Engineer: The target is a Por secretion system C-terminal sorting domain-containing protein from Parabacteroides: MPEPEPEPEPTVYYTVTLPFVEGAVTDPVAGDYDVESWSTFRFYLTLDTAYSQSQPVVTTSRGETLQPRTSDGAYLLKYVRTDVEVYIDGILLNPPPVANEPIRAAAPEPEIWSEDACLCIRLPEGLLTSSVRIFTAEGRLLDSFRSTPGLNRRQLPTGIYIVQVGKTVRKVAVK

The starting design is a 64-residue minibinder: NLSDDELDRLIYNYLMASGLEDDDPIAQVILKLAKRVDYRRAARRGEVRGATPGVRRYPSSSSQ

Predicted complex (target, then binder):
Amino acid sequence: MPEPEPEPEPTVYYTVTLPFVEGAVTDPVAGDYDVESWSTFRFYLTLDTAYSQSQPVVTTSRGETLQPRTSDGAYLLKYVRTDVEVYIDGILLNPPPVANEPIRAAAPEPEIWSEDACLCIRLPEGLLTSSVRIFTAEGRLLDSFRSTPGLNRRQLPTGIYIVQVGKTVRKVAVK
Amino acid sequence: NLSDDELDRLIYNYLMASGLEDDDPIAQVILKLAKRVDYRRAARRGEVRGATPGVRRYPSSSSQ
């Protein structure tokens, strides 16, 4: 005769929330996780290469600061007894290289040029987003959007355009 | 006597100071008792909640 299955233990769960963070990835990925009461929740934080010099600060809604375990870098949210949100701060783009370019931390102008019938915009390091407005030579607004980090490309007809990225304004000849 | 929060902090502080690994038999006994107490509290308040399987990848790093 098969033995009866054990009765499940009564269990209380709480939600642990891992944030989405630009410049880093958690393992497990950002989201909500059910964690058994009085259990320990473990996660890892990996910095993207461009953010590798960051010094992350991990805190929680419980008011604690978590330090990564020296042996493997795990963050341990020990003995969860409430819903907990995890906060991750201190994720910053690496400063630009010093040897081949002047330090431009105080002069972080976006690069704006034309290549292959495209308007190209590269945000300076340390700037994650900026407003972008593209005008005709006559000043009529053609497009308005927020840039992403790195290179932003937009195909445009041959012509002269006035491009505003944040506070920087440039006249660009596409093609 | 002790409030629920005071009791929980006492248990928490003991576990943190003890340095016991999660799989230590003494830690396991303490955690099972604490979980049972927490379930009874939640049940009295009608706050018992089940797991949410669609989101969870690592529901807990410590095990019974």

Where do they meet?

Analyst: Every structure and outcome here is a computed prediction, with nothing measured experimentally. Two binder helices gather around target W38 and Y79, using I11, Y12, L15, M16, L31 and A34. Binder D38 and Y39 reach the target stretch from P10 to Y14, and binder R56, in a loop, lies against target D34.

Engineer: With the start as our reference, what does D38Y do? This second-helix aspartate hydrogen-bonds to target Y14 and S37.

Analyst: It ranks about the same, so the reference stays. The binder shifts, and the tyrosine bonds to target Y14 while resting against W38 and R81. These contacts may offset the lost bond to S37.

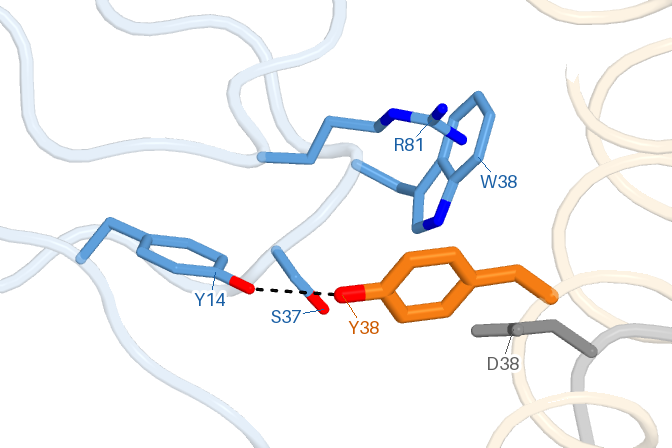
D38Y, with the old binder overlaid on the new pose: old side chain gray, new one orange, and target Y14, S37, W38 and R81 blue. Dashes in these pictures mark polar contacts in a single prediction; some don't hold up in repeat predictions, and the text doesn't count them.

Engineer: What about A51P, at a loop alanine with no stable target contact?

Analyst: Predicted affinity increases greatly, and this variant becomes the reference. The proline sits against target Y13, binder R49 pairs its backbone with that same residue, and binder V55 meets target Y33, though binder D38 loses its bond to Y14. Proline restricts the backbone, so it probably holds the loop in a shape that suits the target's strands.

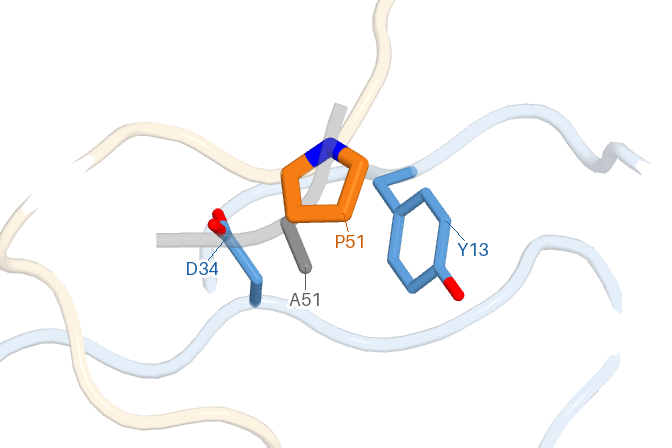
A51P beside target Y13 and D34.

Engineer: Binder Y39, in the second helix, now covers target P10, T11 and V12. How does Y39D fare?

Analyst: It ranks worse. Aspartate hydrogen-bonds to target T11 but gives up the packing, which suggests that this patch prefers a broad ring to a small charged group.

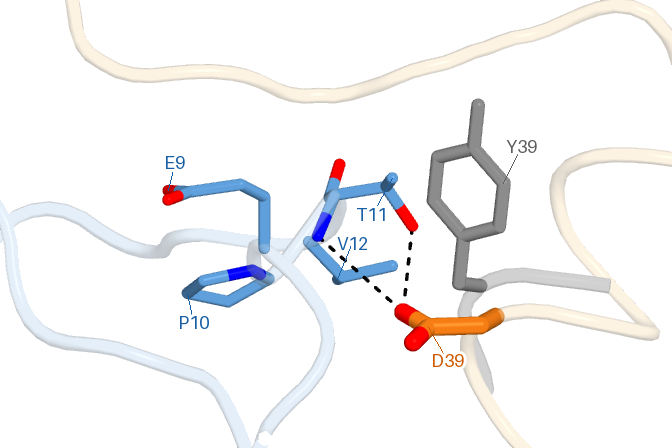
Y39D with target E9, P10, T11 and V12.

Engineer: And R56L? The loop arginine lies on target Y33 and pairs backbones with D34.

Analyst: Predicted affinity decreases. Leucine keeps both interactions, so the contacts don't explain it. Losing a positive charge near target D32 and D34 is one possibility.

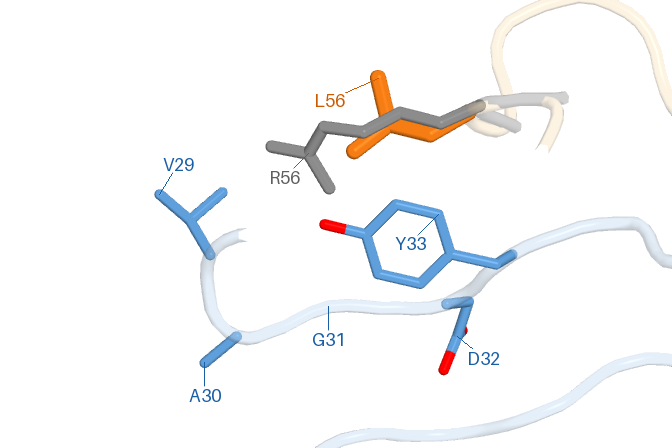
R56L alongside target V29 through Y33.

Engineer: Take L15F+R56Y, which replaces that arginine and a first-helix leucine touching target W38 and Y79.

Analyst: This is a poorer predicted binder. Phenylalanine keeps the leucine's partners, and tyrosine adds contact with target V29 and a backbone bond to D32. However, binder D8, Y12 and M16 each lose some packing. The larger ring at 15 may displace the first helix, but neither change is isolated.

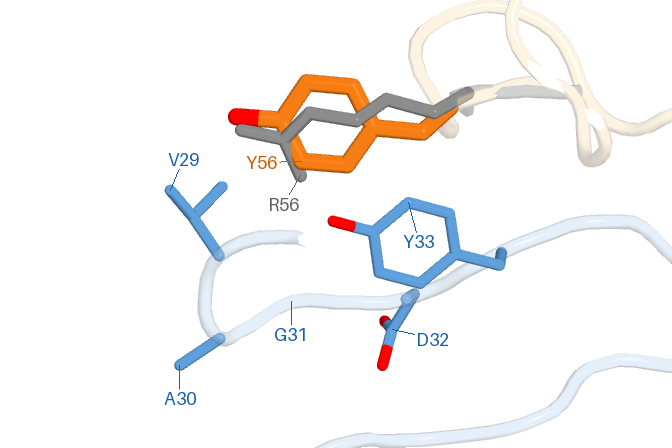
R56Y alongside target V29 through Y33.

Engineer: What happens with I11V+Y39I? Binder I11 touches target W38, and Y39 spans target P10 to V12.

Analyst: Predicted affinity decreases sharply. Valine still reaches W38, while isoleucine retains only P10. That fits a preference for a ring at 39, although the smaller side chain at 11 may share the blame.

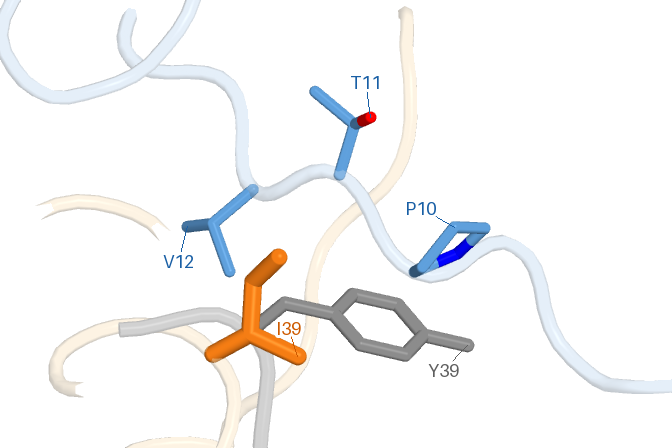
Y39I with target P10, T11 and V12.

Engineer: In the binder's loop, T52 bonds through its backbone to target D34. What does T52K do?

Analyst: The variant ranks worse. Lysine keeps that bond and adds one to target T15, while binder R57 loses its hydrogen bond to target Y13. The new bond may not repay the cost of ordering a long, flexible side chain.

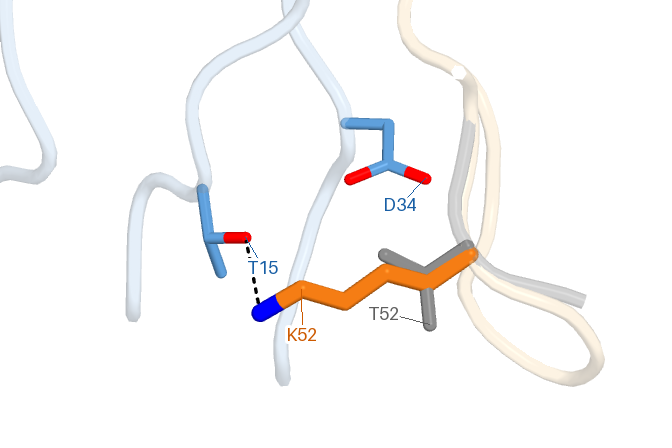
T52K near target T15 and D34.

Engineer: How about R36H+R57L? Binder R36 grazes target E9, and R57 both packs against and hydrogen-bonds to target Y13.

Analyst: The pair is predicted to be tolerated, with no gain, so the reference stands. Histidine has no stable partner, leucine lies against target Y13 and D34, and binder T52 gains a bond to D34. Packing may be enough at 57.

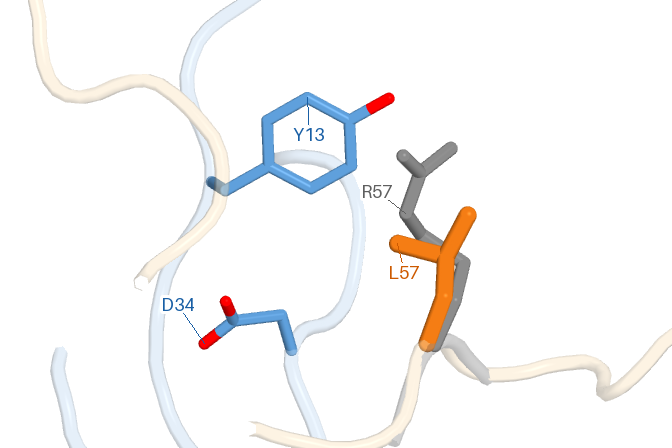
R57L beside target Y13 and D34.

Engineer: And E21K, at a loop position with no lasting target contact?

Analyst: Predicted affinity is essentially unchanged, and the change is not kept. Lysine finds no partner either, which probably explains why reversing the charge matters so little.

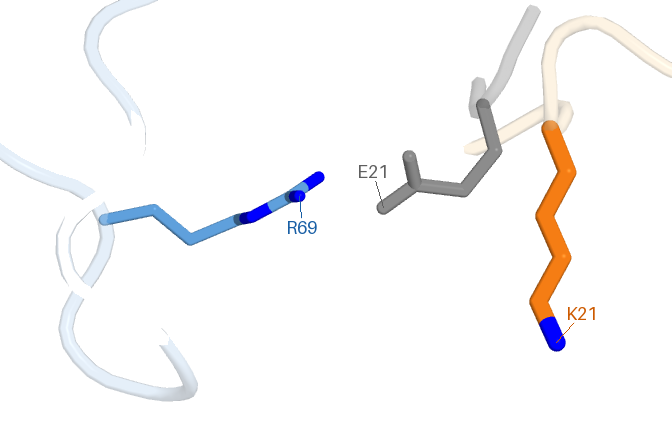
E21K with target R69.

Engineer: Consider A34D+D38Q in the second helix. Binder A34 touches target W38, and D38 contacts and hydrogen-bonds to target S37.

Analyst: It ranks far worse. The binder cannot be placed reliably, so there are no new contacts to read. Putting a charge against the tryptophan is a plausible cause, but the glutamine could also contribute.

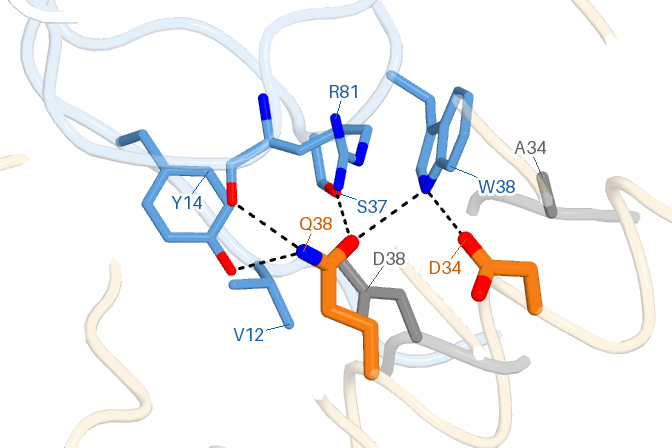
A34D+D38Q with target V12, Y14, S37, W38 and R81.

Engineer: Binder R49, in the loop, pairs backbones with target Y13 and forms a salt bridge with D83. What comes of R49Y?

Analyst: The change is predicted to be damaging. Tyrosine loses both interactions and only brushes target T11. The salt bridge probably helps hold this part of the backbone against the strand.

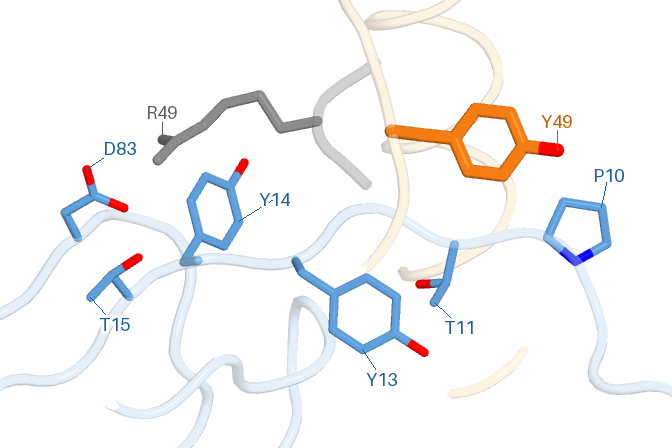
R49Y with target P10, T11, Y13, Y14, T15 and D83.

Engineer: What about P51Y, replacing the proline that rests on target Y13?

Analyst: That gives a poorer predicted binder. Tyrosine makes only glancing contact with target Y13 and D34, and binder R49 loses its backbone pairing. This supports the idea that loop shape matters more here than side-chain size.

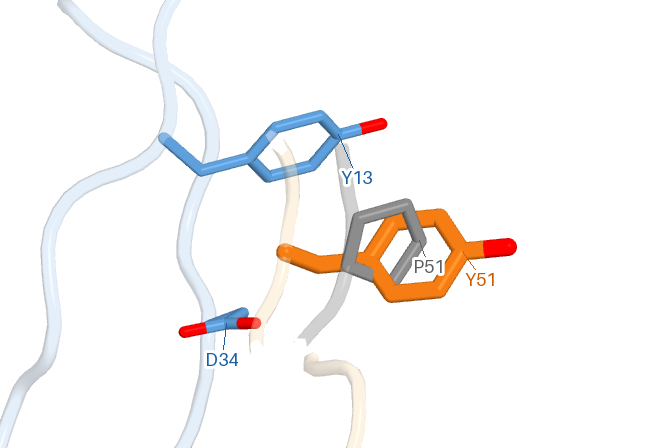
P51Y beside target Y13 and D34.

Engineer: Binder D22, in the loop between the helices, hydrogen-bonds to target T40. How does D22A compare?

Analyst: Predicted affinity decreases. Alanine hardly reaches T40, and its methyl group cannot accept a hydrogen bond, so that polar link appears to be useful.

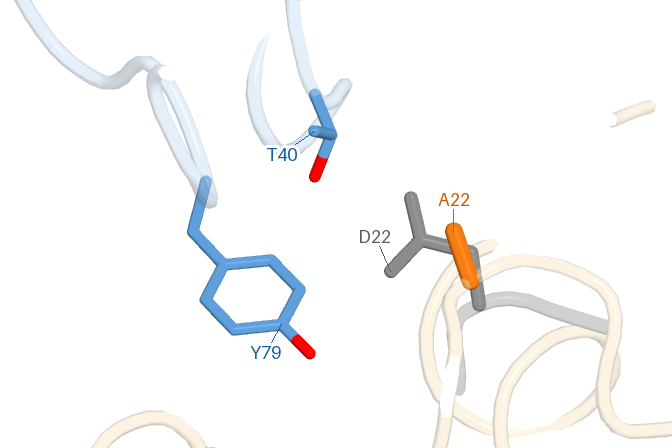
D22A near target T40 and Y79.

Engineer: What does D8L+K35R do? Binder D8 packs against target W38 and R81, forming a salt bridge with the latter. Binder K35 has a salt bridge to target E36 and touches S37 and W38.

Analyst: The pair is predicted to be advantageous and joins A51P in the reference. Both salt bridges go. Leucine lies on target W38, while arginine runs along E36 to W38 and bonds to the backbone of S37 and W38. Binder D38 also regains its bond to target Y14, and Y12 meets target R81. A closer fit around the tryptophan may outweigh the lost charge pairs, though neither change can be credited alone.

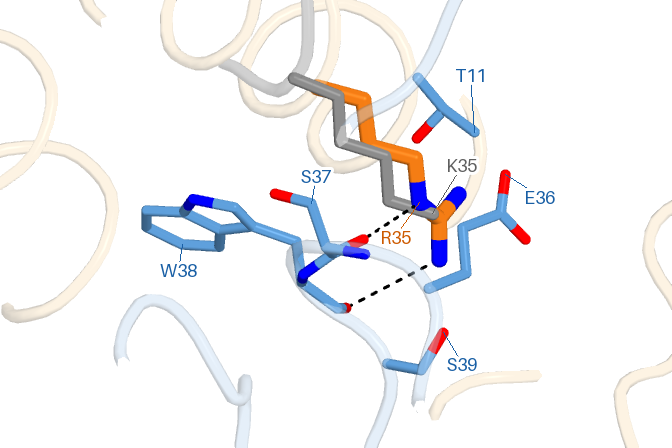
K35R with target T11, E36, S37, W38 and S39.

Engineer: In this reference, binder D38 bonds to target Y14 and S37 and touches W38. What about D38I?

Analyst: Predicted affinity decreases steeply. Isoleucine keeps only the packing, and binder R41 also loses its bond to target Y14. Since tyrosine is tolerated here in the starting design, the position seems to need hydrogen bonding more than a negative charge.

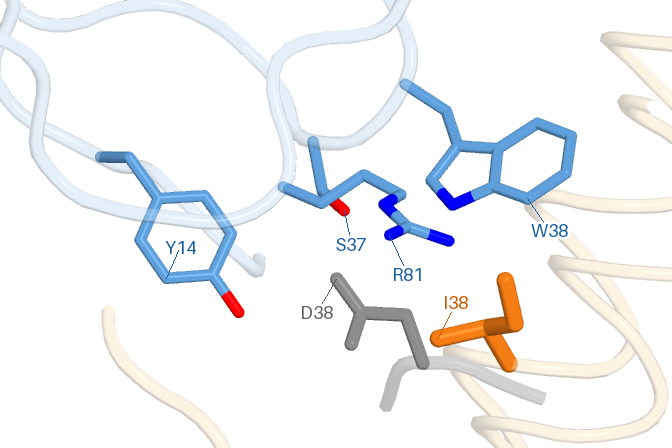
D38I among target Y14, S37, W38 and R81.

Engineer: And Y39H, at the tyrosine lying over target P10, T11 and V12?

Analyst: It ranks level with the reference, which stays. Histidine still covers P10 and V12. Set beside the aspartate and isoleucine variants, this suggests that a flat ring is the useful feature.

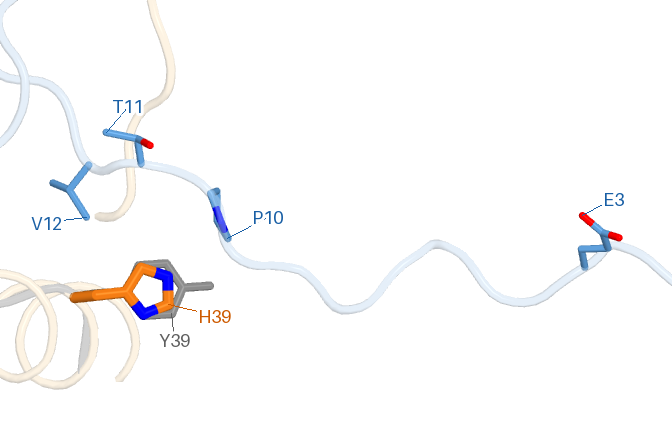
Y39H with target E3, P10, T11 and V12.

Engineer: How does M16I+R49F fare? Binder M16, in the first helix, touches target K78 and Y79. Binder R49 bonds to target T15 and the Y13 backbone, and pairs its charge with D83.

Analyst: It is a far poorer predicted binder. Isoleucine keeps only Y79, and phenylalanine has no stable contact. As with R49Y, a ring apparently cannot replace the arginine's polar links, though the shorter reach at 16 may add to the loss.

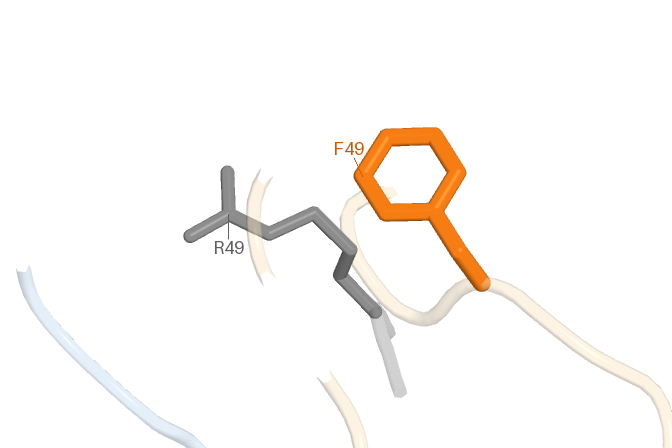
R49F, with the old binder overlaid on the new pose and no target residue near enough to draw.

Engineer: What about R9Y? This first-helix arginine just skims target R81.

Analyst: Predicted affinity stays about the same, and the reference is retained. Tyrosine makes no lasting contact, so this position probably contributes little to the interface.

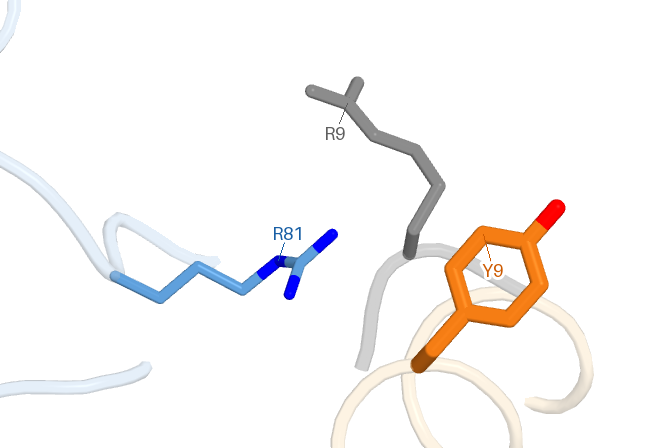
R9Y with target R81.

Engineer: Which design is best overall?

Analyst: D8L+K35R+A51P, which ranks far better than the start and has a confidently predicted interface: NLSDDELLRLIYNYLMASGLEDDDPIAQVILKLARRVDYRRAARRGEVRGPTPGVRRYPSSSSQ

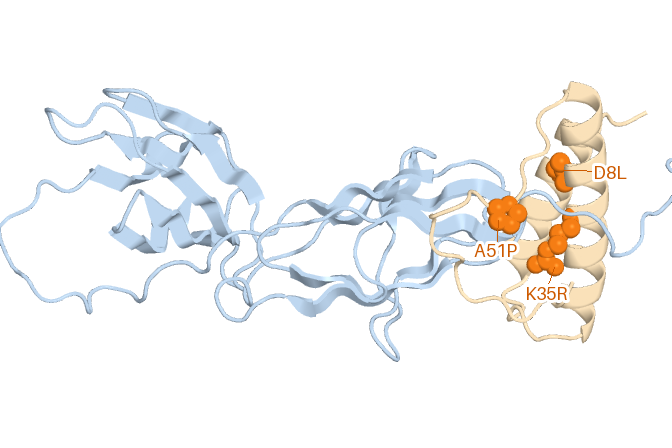
The final complex, with the target pale blue, the binder pale orange and side chains that differ from the start as orange spheres.

Engineer: So what does this target want from a binder?

Analyst: The predictions favor a nonpolar cradle for target W38 and Y79, built from binder L8, I11, Y12, L15, M16, L31 and A34. Around it they favor arginine at 35 reaching the target backbone, seen only together with L8, a hydrogen-bond acceptor at 22, a hydrogen-bonding side chain at 38 and a flat ring at 39. Along the target's strands they favor a loop with proline at 51 and arginines at 49 and 56, whose backbones pair with target Y13 and D34. Binder positions 9, 21, 36 and 57 accept the changes described.

They disfavor a purely aliphatic side chain at 38 or 56, aspartate at 39, aromatic rings at 49 or 51, lysine at 52, alanine at 22 and possibly a charge at 34. An extra hydrogen bond does not by itself raise predicted affinity, particularly when it replaces good packing.